# Fitting a nanobody to the surface of NapD

On NapD, a chaperone from Halomonas, the end of a helix runs through a short loop into a beta strand. This patch offers exposed backbone at the helix end, a few hydrophobic side chains, and acidic residues on the strands and a nearby loop. Our binder, a nanobody, covers it with its three binding loops (CDR1, CDR2 and CDR3) and part of its framework.

The target sequence: MSDQLLHIISFIVHARPEALKQTAEWITQHSIGEVMGEDAAGKLVVVAEHTDEQQLLALMDHVREQPGVIDAAFVYHEVVDALTADEPHVQEGEQ

The starting nanobody: EVQLVESGGGLVQAGGSLRLSCVASGITISGRKMAWYRQPPGNERDWVATIGRRGTKYADSVKGRFTVSRDNAKNTLYLQMNSLEPEDTATYYCWDFFNPIWGQGTLVTVSS

Predicted starting complex, target first:
Amino acid sequence: MSDQLLHIISFIVHARPEALKQTAEWITQHSIGEVMGEDAAGKLVVVAEHTDEQQLLALMDHVREQPGVIDAAFVYHEVVDALTADEPHVQEGEQ
Amino acid sequence: EVQLVESGGGLVQAGGSLRLSCVASGITISGRKMAWYRQPPGNERDWVATIGRRGTKYADSVKGRFTVSRDNAKNTLYLQMNSLEPEDTATYYCWDFFNPIWGQGTLVTVSS
């Protein structure tokens, strides 16, 4: 039986303007994160999911270590049933 | 144990098409962030494409020519490569961001 809980986080990455493209590329190409948006103020909206919450914390730490990144701050954290994560919002543990 | 097994590579003439397969075991690929990379002879591995729960992204060099997709029932990731060019010659690898272990890859050779 696979892990039953999927952790989903969203966070905002604030980076120097000249580092923004490189940071988004690193997140896309070399991490578990997905860049969902970028604003003109130099912020990236990142969503990530994993059954192991420690991998999500590690992602945020690795992002903070990228050249030109000023900060990465949580927006939300959701826990859902991993077997039904592709469906409209559902309750945990039913299966 | 997680295993990813690439196949479908071969020799093809420029302008041709190939579809690569990556059969996964030990994980369920549905919704999972996964990618294709390639390593041209004598060079570093380059990112090709990513598929996740929320969409797909492609390297500029392959956009419009390559399509990543998956068949969840077969637990298989695909890379459809059209309009192939000699510069696409490389060993192609699939990649699971959750369990970052490289497989042996599948060689694509594009002749002009």

Residues are numbered sequentially along each chain, without an antibody numbering scheme. Every structure and every effect on binding here is computed, not measured. Each mutant is built on the current lead, the best design so far, and compared with it.

## CDR3 and the helix end

The first mutant changes binder Phe97 to Leu. The original ring rests against target Gln29, His30, Ser31 and Ile32, where the helix becomes a loop. Taken on its own, the mutation appears to strongly disfavor binding in the prediction. No reliable binding pose emerges, which suggests that a smaller, branched side chain cannot replace the flat ring.

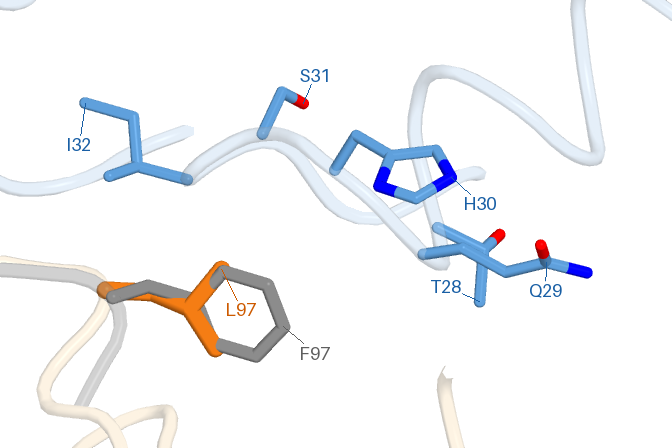
Binder Phe97 to Leu beside target Thr28 through Ile32, with the old side chain in gray, the new one in orange and target residues in blue. Each close-up shows one of several predicted models, with close polar atoms joined by dashes; only those that persist from model to model count as bonds in the text.

Next, binder Gly31 to Ala is paired with Phe98 to Leu. The glycine grazes target Glu49 and Asp86, while the phenylalanine lies against target Glu49 and His50. Predicted affinity turns out much lower, and again the nanobody cannot be placed with confidence. Either the added methyl group or the missing ring could be responsible.

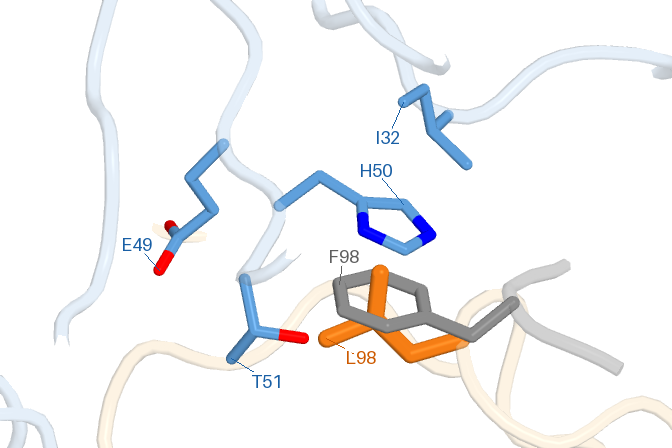
Binder Phe98 to Leu, with target Ile32, Glu49, His50 and Thr51.

Another mutant combines binder Phe98 to Glu with Arg54 to Tyr. The arginine, in CDR2, forms salt bridges with target Glu34 and Glu49 and leans on Met36 and Val47. Carrying both mutations, the nanobody is predicted to bind much like the current lead, which stays. Tyr54 keeps the hydrophobic contacts, Glu98 still touches target His50, and binder Arg53 gains a backbone hydrogen bond to target Glu34. Neither original side chain seems indispensable.

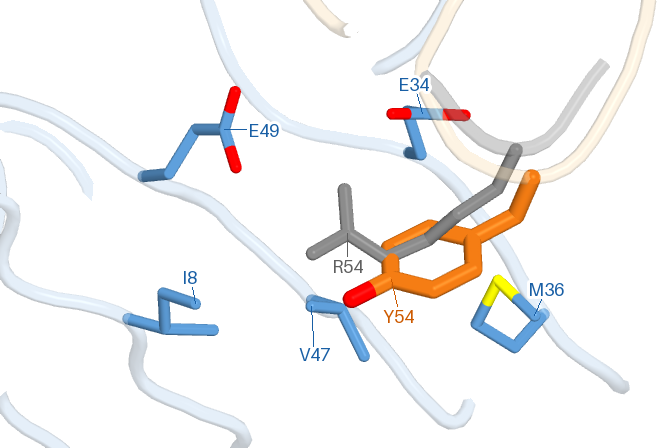
Binder Arg54 to Tyr, with target Glu34, Met36, Val47 and Glu49.

Binder Phe97 to Tyr adds a hydroxyl to the ring at the helix end. In a word, the prediction is better, and this mutant becomes the current lead. Tyr97 still lies against target Gln29, His30 and Ser31, and now hydrogen-bonds to the backbone of Thr28 and Gln29. The last turn of a helix has carbonyls without partners, so a ring bearing a hydrogen-bond donor plausibly suits it.

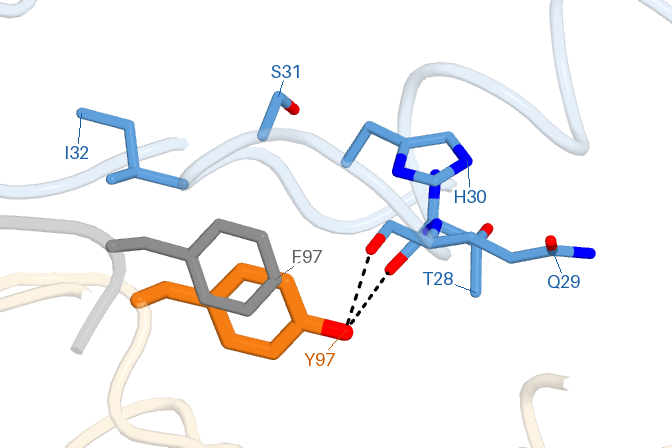
Binder Phe97 to Tyr, with target Thr28 through Ile32.

## CDR2 and the acidic strands

With Tyr97 in place, binder Arg53 changes to Tyr. The arginine makes a salt bridge with target Glu49 and a hydrogen bond to the backbone of target Ala85. Modelled binding strength shrinks sharply. The tyrosine finds hydrogen bonds to target Ile32 and Glu34, but the nanobody shifts, binder Arg54 loses its salt bridges too, and binder Trp47 leaves target Thr28. The positive charge at position 53 probably helps hold the whole arrangement in place.

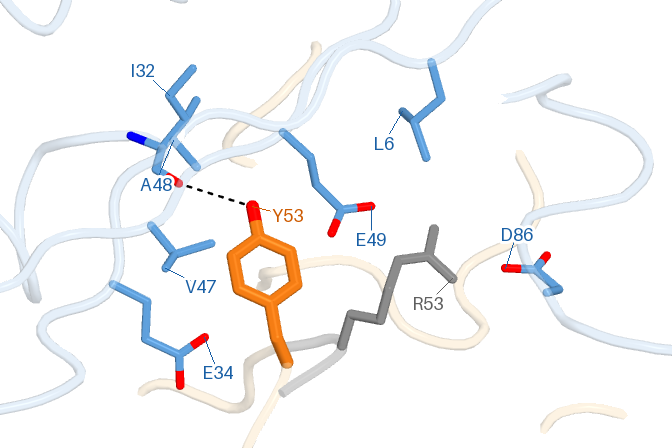
Binder Arg53 to Tyr, with target Ile32, Glu34, Glu49 and Asp86.

Next door, binder Arg54 to Tyr is now tried alone, replacing the side chain that pairs with target Glu34 and Glu49. By itself, it appears neutral for predicted binding, and the current lead keeps its arginine. Tyr54 preserves the backbone hydrogen bond to target Glu34 and the packing against Met36 and Val47, while binder Arg53 gains its own backbone bond to that glutamate. Charge seems to matter less here than at position 53.

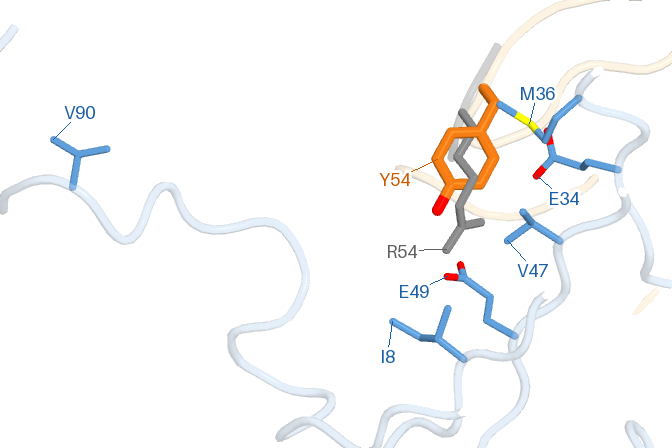
Binder Arg54 to Tyr, with target Ile8, Glu34, Met36, Val47 and Glu49.

Binder Thr50 to His comes with Tyr97 to Phe. The threonine only brushes target Thr28, and the tyrosine bonds to the helix end. Computed affinity comes out far lower. His50 hydrogen-bonds to target Glu34, but the pose moves and binder Arg54 loses its hold on that residue. Removing the hydroxyl presumably costs something, and the histidine may add to the loss by competing for the glutamate.

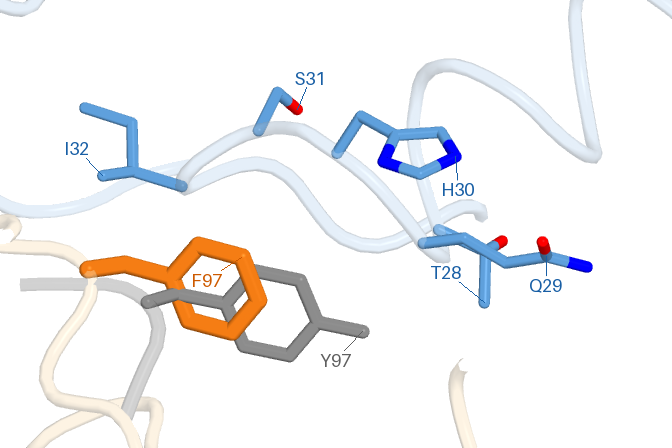
Binder Tyr97 to Phe, with target Thr28 through Ile32.

The next mutant adds positive charge through binder Gly31 to Lys and Thr56 to Arg. The glycine lightly touches target Glu49, and the threonine has no consistent partner. Together, the mutations appear to disfavor binding in the model. Lys31 merely skims target Glu49 and Ala85, and Arg56 the target's tail, while binder Lys57 and Tyr97 lose hydrogen bonds to target Val35 and Thr28, respectively. Neither new charge forms a salt bridge, so there may be little to offset the disturbance.

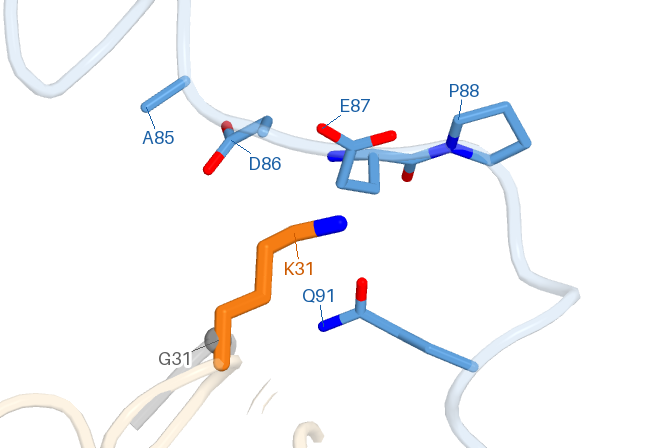
Binder Gly31 to Lys, with target Ala85, Asp86, Glu87 and Pro88.

Binder Arg54 to Asn and Thr56 to His replace the long side chain over target Met36 and Val47 and the unengaged threonine nearby. Predicted affinity turns out lower. Asn54 keeps the backbone bond to target Glu34 but lacks the salt bridges and no longer reaches Val47, and His56 hardly meets target Gly93. Since tyrosine is tolerated at 54, lost packing is a likelier cause than lost charge alone, though position 56 may contribute.

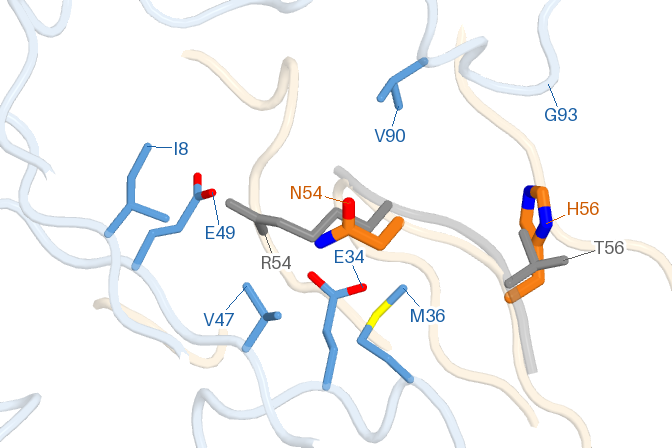
Binder Arg54 to Asn and Thr56 to His, with target Glu34, Met36, Val47 and Gly93.

## CDR1 and the rim of the interface

Binder Arg32, which has no stable target contact, changes to Phe, while Tyr97 at the helix end returns to Phe. With this pair, the nanobody is expected to be a weaker binder than the current lead. Phe32 reaches target Leu6, but the hydrogen bonds from position 97 disappear, as does the salt bridge from binder Arg54 to target Glu34. The new hydrophobic contact apparently does not make up the difference.

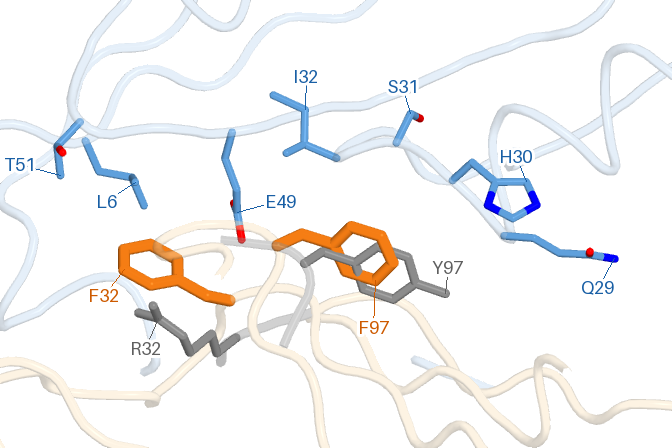
Binder Tyr97 to Phe and Arg32 to Phe, with target Leu6, His30, Ser31 and Ile32.

Binder Ile29 to Phe, in CDR1, and Pro100 to Lys, in CDR3, both alter residues without a lasting target contact. The computed verdict is better, and both mutations pass into the current lead. Lys100 hydrogen-bonds to target Gln55, Phe29 finds no steady partner, and binder Lys57 loses its bond to target Val35. The new hydrogen bond may help, as may a change in loop shape, but the credit cannot be divided.

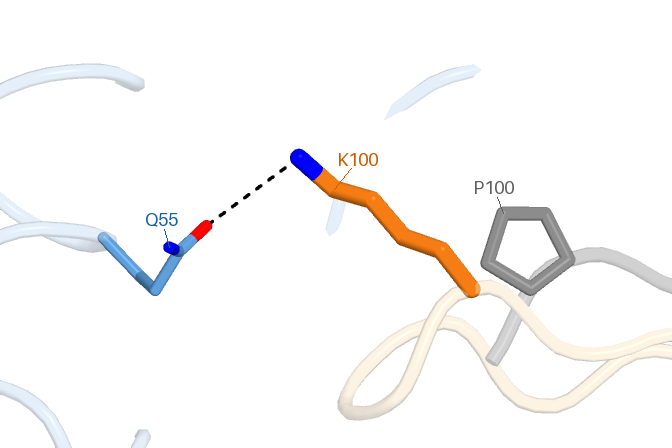
Binder Pro100 to Lys, with target Gln55.

Next come binder Ser30 to Asn and Arg32 to Asn. The serine hydrogen-bonds to target Asp86, while the arginine remains unengaged. Predicted binding strength holds about level, and neither mutation is kept. Asn30 bonds to the backbone of target Ala82 instead, and Asn32 has no regular partner. This looks like an even trade of polar contacts.

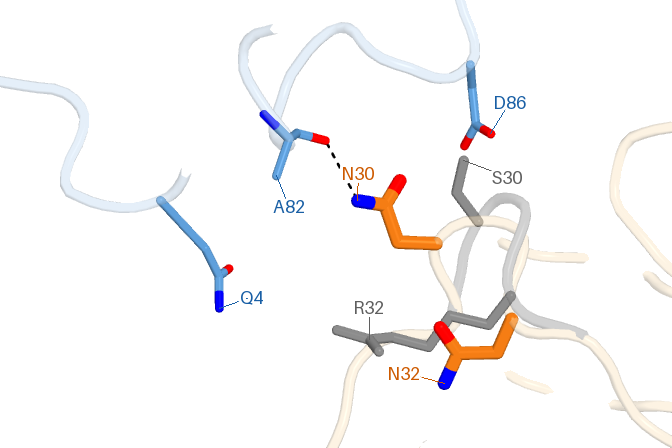
Binder Ser30 to Asn and Arg32 to Asn, with target Gln4, Ala82 and Asp86.

Binder Arg32 to Pro changes the same free arginine, alongside Gly55 to Thr, where the glycine just grazes target Glu34. Taken together, they appear to favor binding in the prediction, and both join the current lead. In a shifted pose, Pro32 rests on target Glu49. Thr55 hydrogen-bonds to target Glu34 through backbone and side chain and packs against Met36, while binder Arg54 gives up its packing on Glu34. A fuller grip on the strand or a stiffer CDR1 could explain the gain.

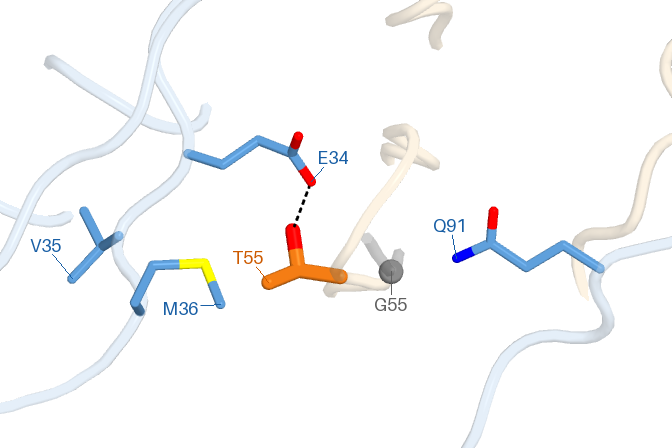
Binder Gly55 to Thr, with target Glu34, Val35 and Met36.

## Around target Thr28 and the loop that follows

Binder Lys57 to Gln removes the charge from a side chain lying against target Thr28. Modelled affinity is essentially unchanged, so the lysine stays. Gln57 makes the same contact, which suggests that this position supplies modest packing and needs no charge.

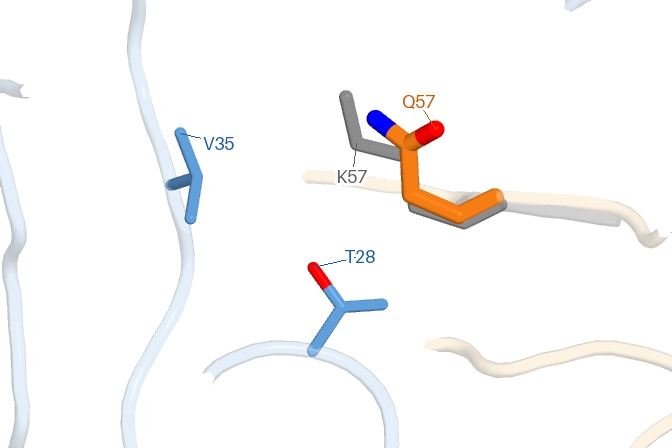
Binder Lys57 to Gln, with target Thr28 and Val35.

Binder Lys57 to Thr alters that position again, together with Lys33 to Leu. Lys33 hydrogen-bonds to the backbone of target Ile27, Thr28, Ser31 and Gly33, and lies against Ile32. Carrying these mutations, the nanobody is predicted to be a far weaker binder, and no trustworthy pose is found. Given the tolerance at 57, Lys33 is the likelier loss: its ammonium group can cap the carbonyls at a helix end, which leucine cannot do. The pair does not isolate it, however.

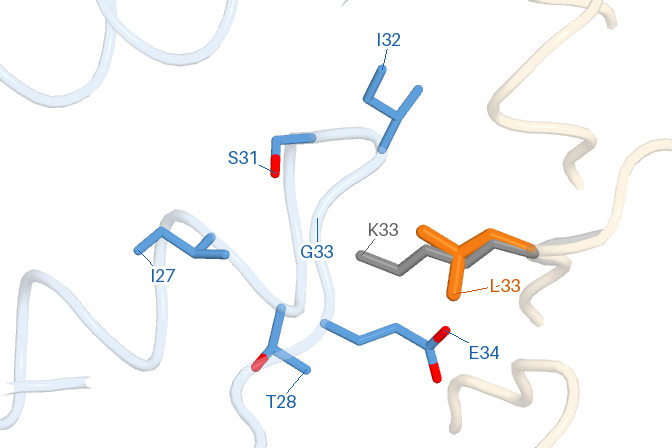
Binder Lys33 to Leu, laid onto the earlier design's pose, with target Ile27, Thr28, Ser31 and Gly33.

Binder Lys57 to Asn is paired with Tyr58 to Asn. Of the old residues, only the lysine steadily touches the target, at Thr28. The prediction, in a word, is neutral, and the current lead stands. Asn57 keeps that contact as the pose moves. Binder Phe29 and Ser30 pick up target Leu6 and Ala82, respectively, while binder Pro32 leaves target Glu49 and binder Tyr97 loses its bond to target Thr28. The gains and losses may roughly cancel.

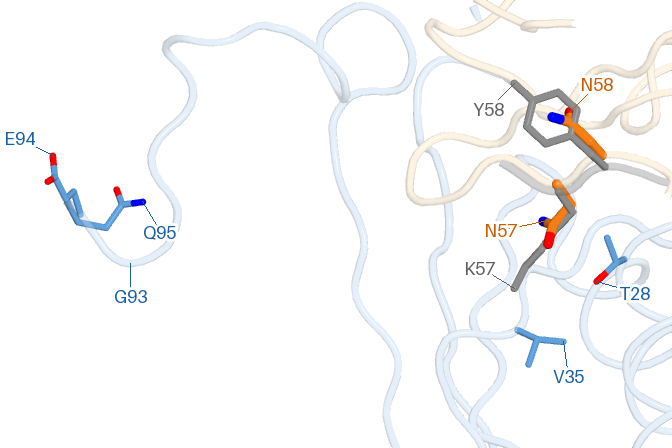
Binder Lys57 to Asn and Tyr58 to Asn, with target Thr28, Val35 and Gly93 through Gln95.

Binder Pro32 to Thr and Tyr97 to His replace the proline on target Glu49 and the ring spanning target Gln29 through Ile32. Predicted binding strength shrinks, and the mutant is set aside. The pose shifts, Thr32 has no stable contact, and His97 bonds to the backbone of target Ser31 without the tyrosine's packing. The smaller, more polar ring may cover this spot less well, though losing the proline could also matter.

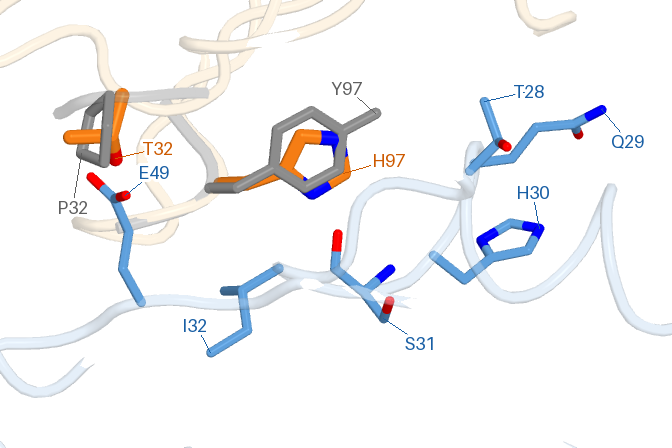
Binder Tyr97 to His and Pro32 to Thr, with target Thr28 through Ile32 and Glu49.

## The whole interface

The best design carries Ile29 to Phe, Arg32 to Pro, Gly55 to Thr, Phe97 to Tyr and Pro100 to Lys. It is predicted to bind far better than the starting nanobody, and its interface is modelled with confidence.

Its sequence: EVQLVESGGGLVQAGGSLRLSCVASGITFSGPKMAWYRQPPGNERDWVATIGRRTTKYADSVKGRFTVSRDNAKNTLYLQMNSLEPEDTATYYCWDYFNKIWGQGTLVTVSS

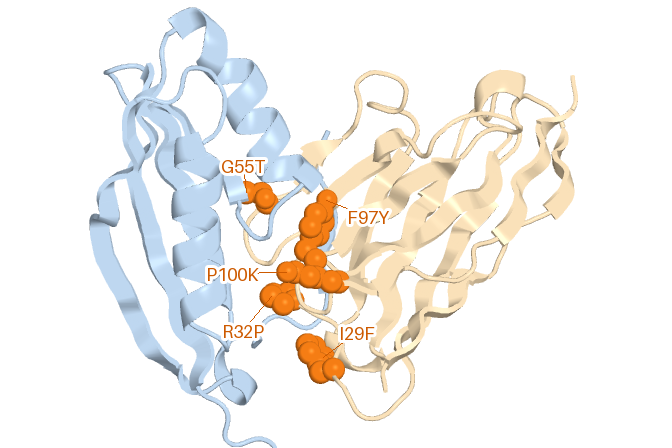
The final complex, with the target in pale blue, the binder in pale orange and the side chains that differ from the start as orange spheres.

At NapD's helix end, the predictions favor hydrogen-bond donors supported by packing. Binder position 97 does best with tyrosine, the only improvement traced to a single mutation, while phenylalanine serves less well and leucine poorly. Binder position 33 appears to want lysine to cap the same stretch of backbone, with framework Tyr37 and Trp47 making contacts alongside.

On the acidic strands, the predictions favor arginine at binder position 53, which pairs with target Glu49 and Asp86 in the final model. Position 54 accepts arginine or tyrosine, both large enough to cover target Met36 and Val47. Binder Thr55 and Pro32 are favored as a pair, leaving the backbone of positions 53 to 55 bonded to target Glu34. Binder Phe29 and Lys100 are also favored together, although neither holds a steady target contact in the final model, so their benefit remains unexplained. Position 57 tolerates neutral amides.

The predictions argue against shrinking the ring at 97 or giving up binder Arg53 and, probably, Lys33. Mutations at binder positions 31, 50 and 56 deserve caution, since they appear only in pairs that fare worse. Even on this acidic target, positive charge seems most useful where it has a specific partner within reach.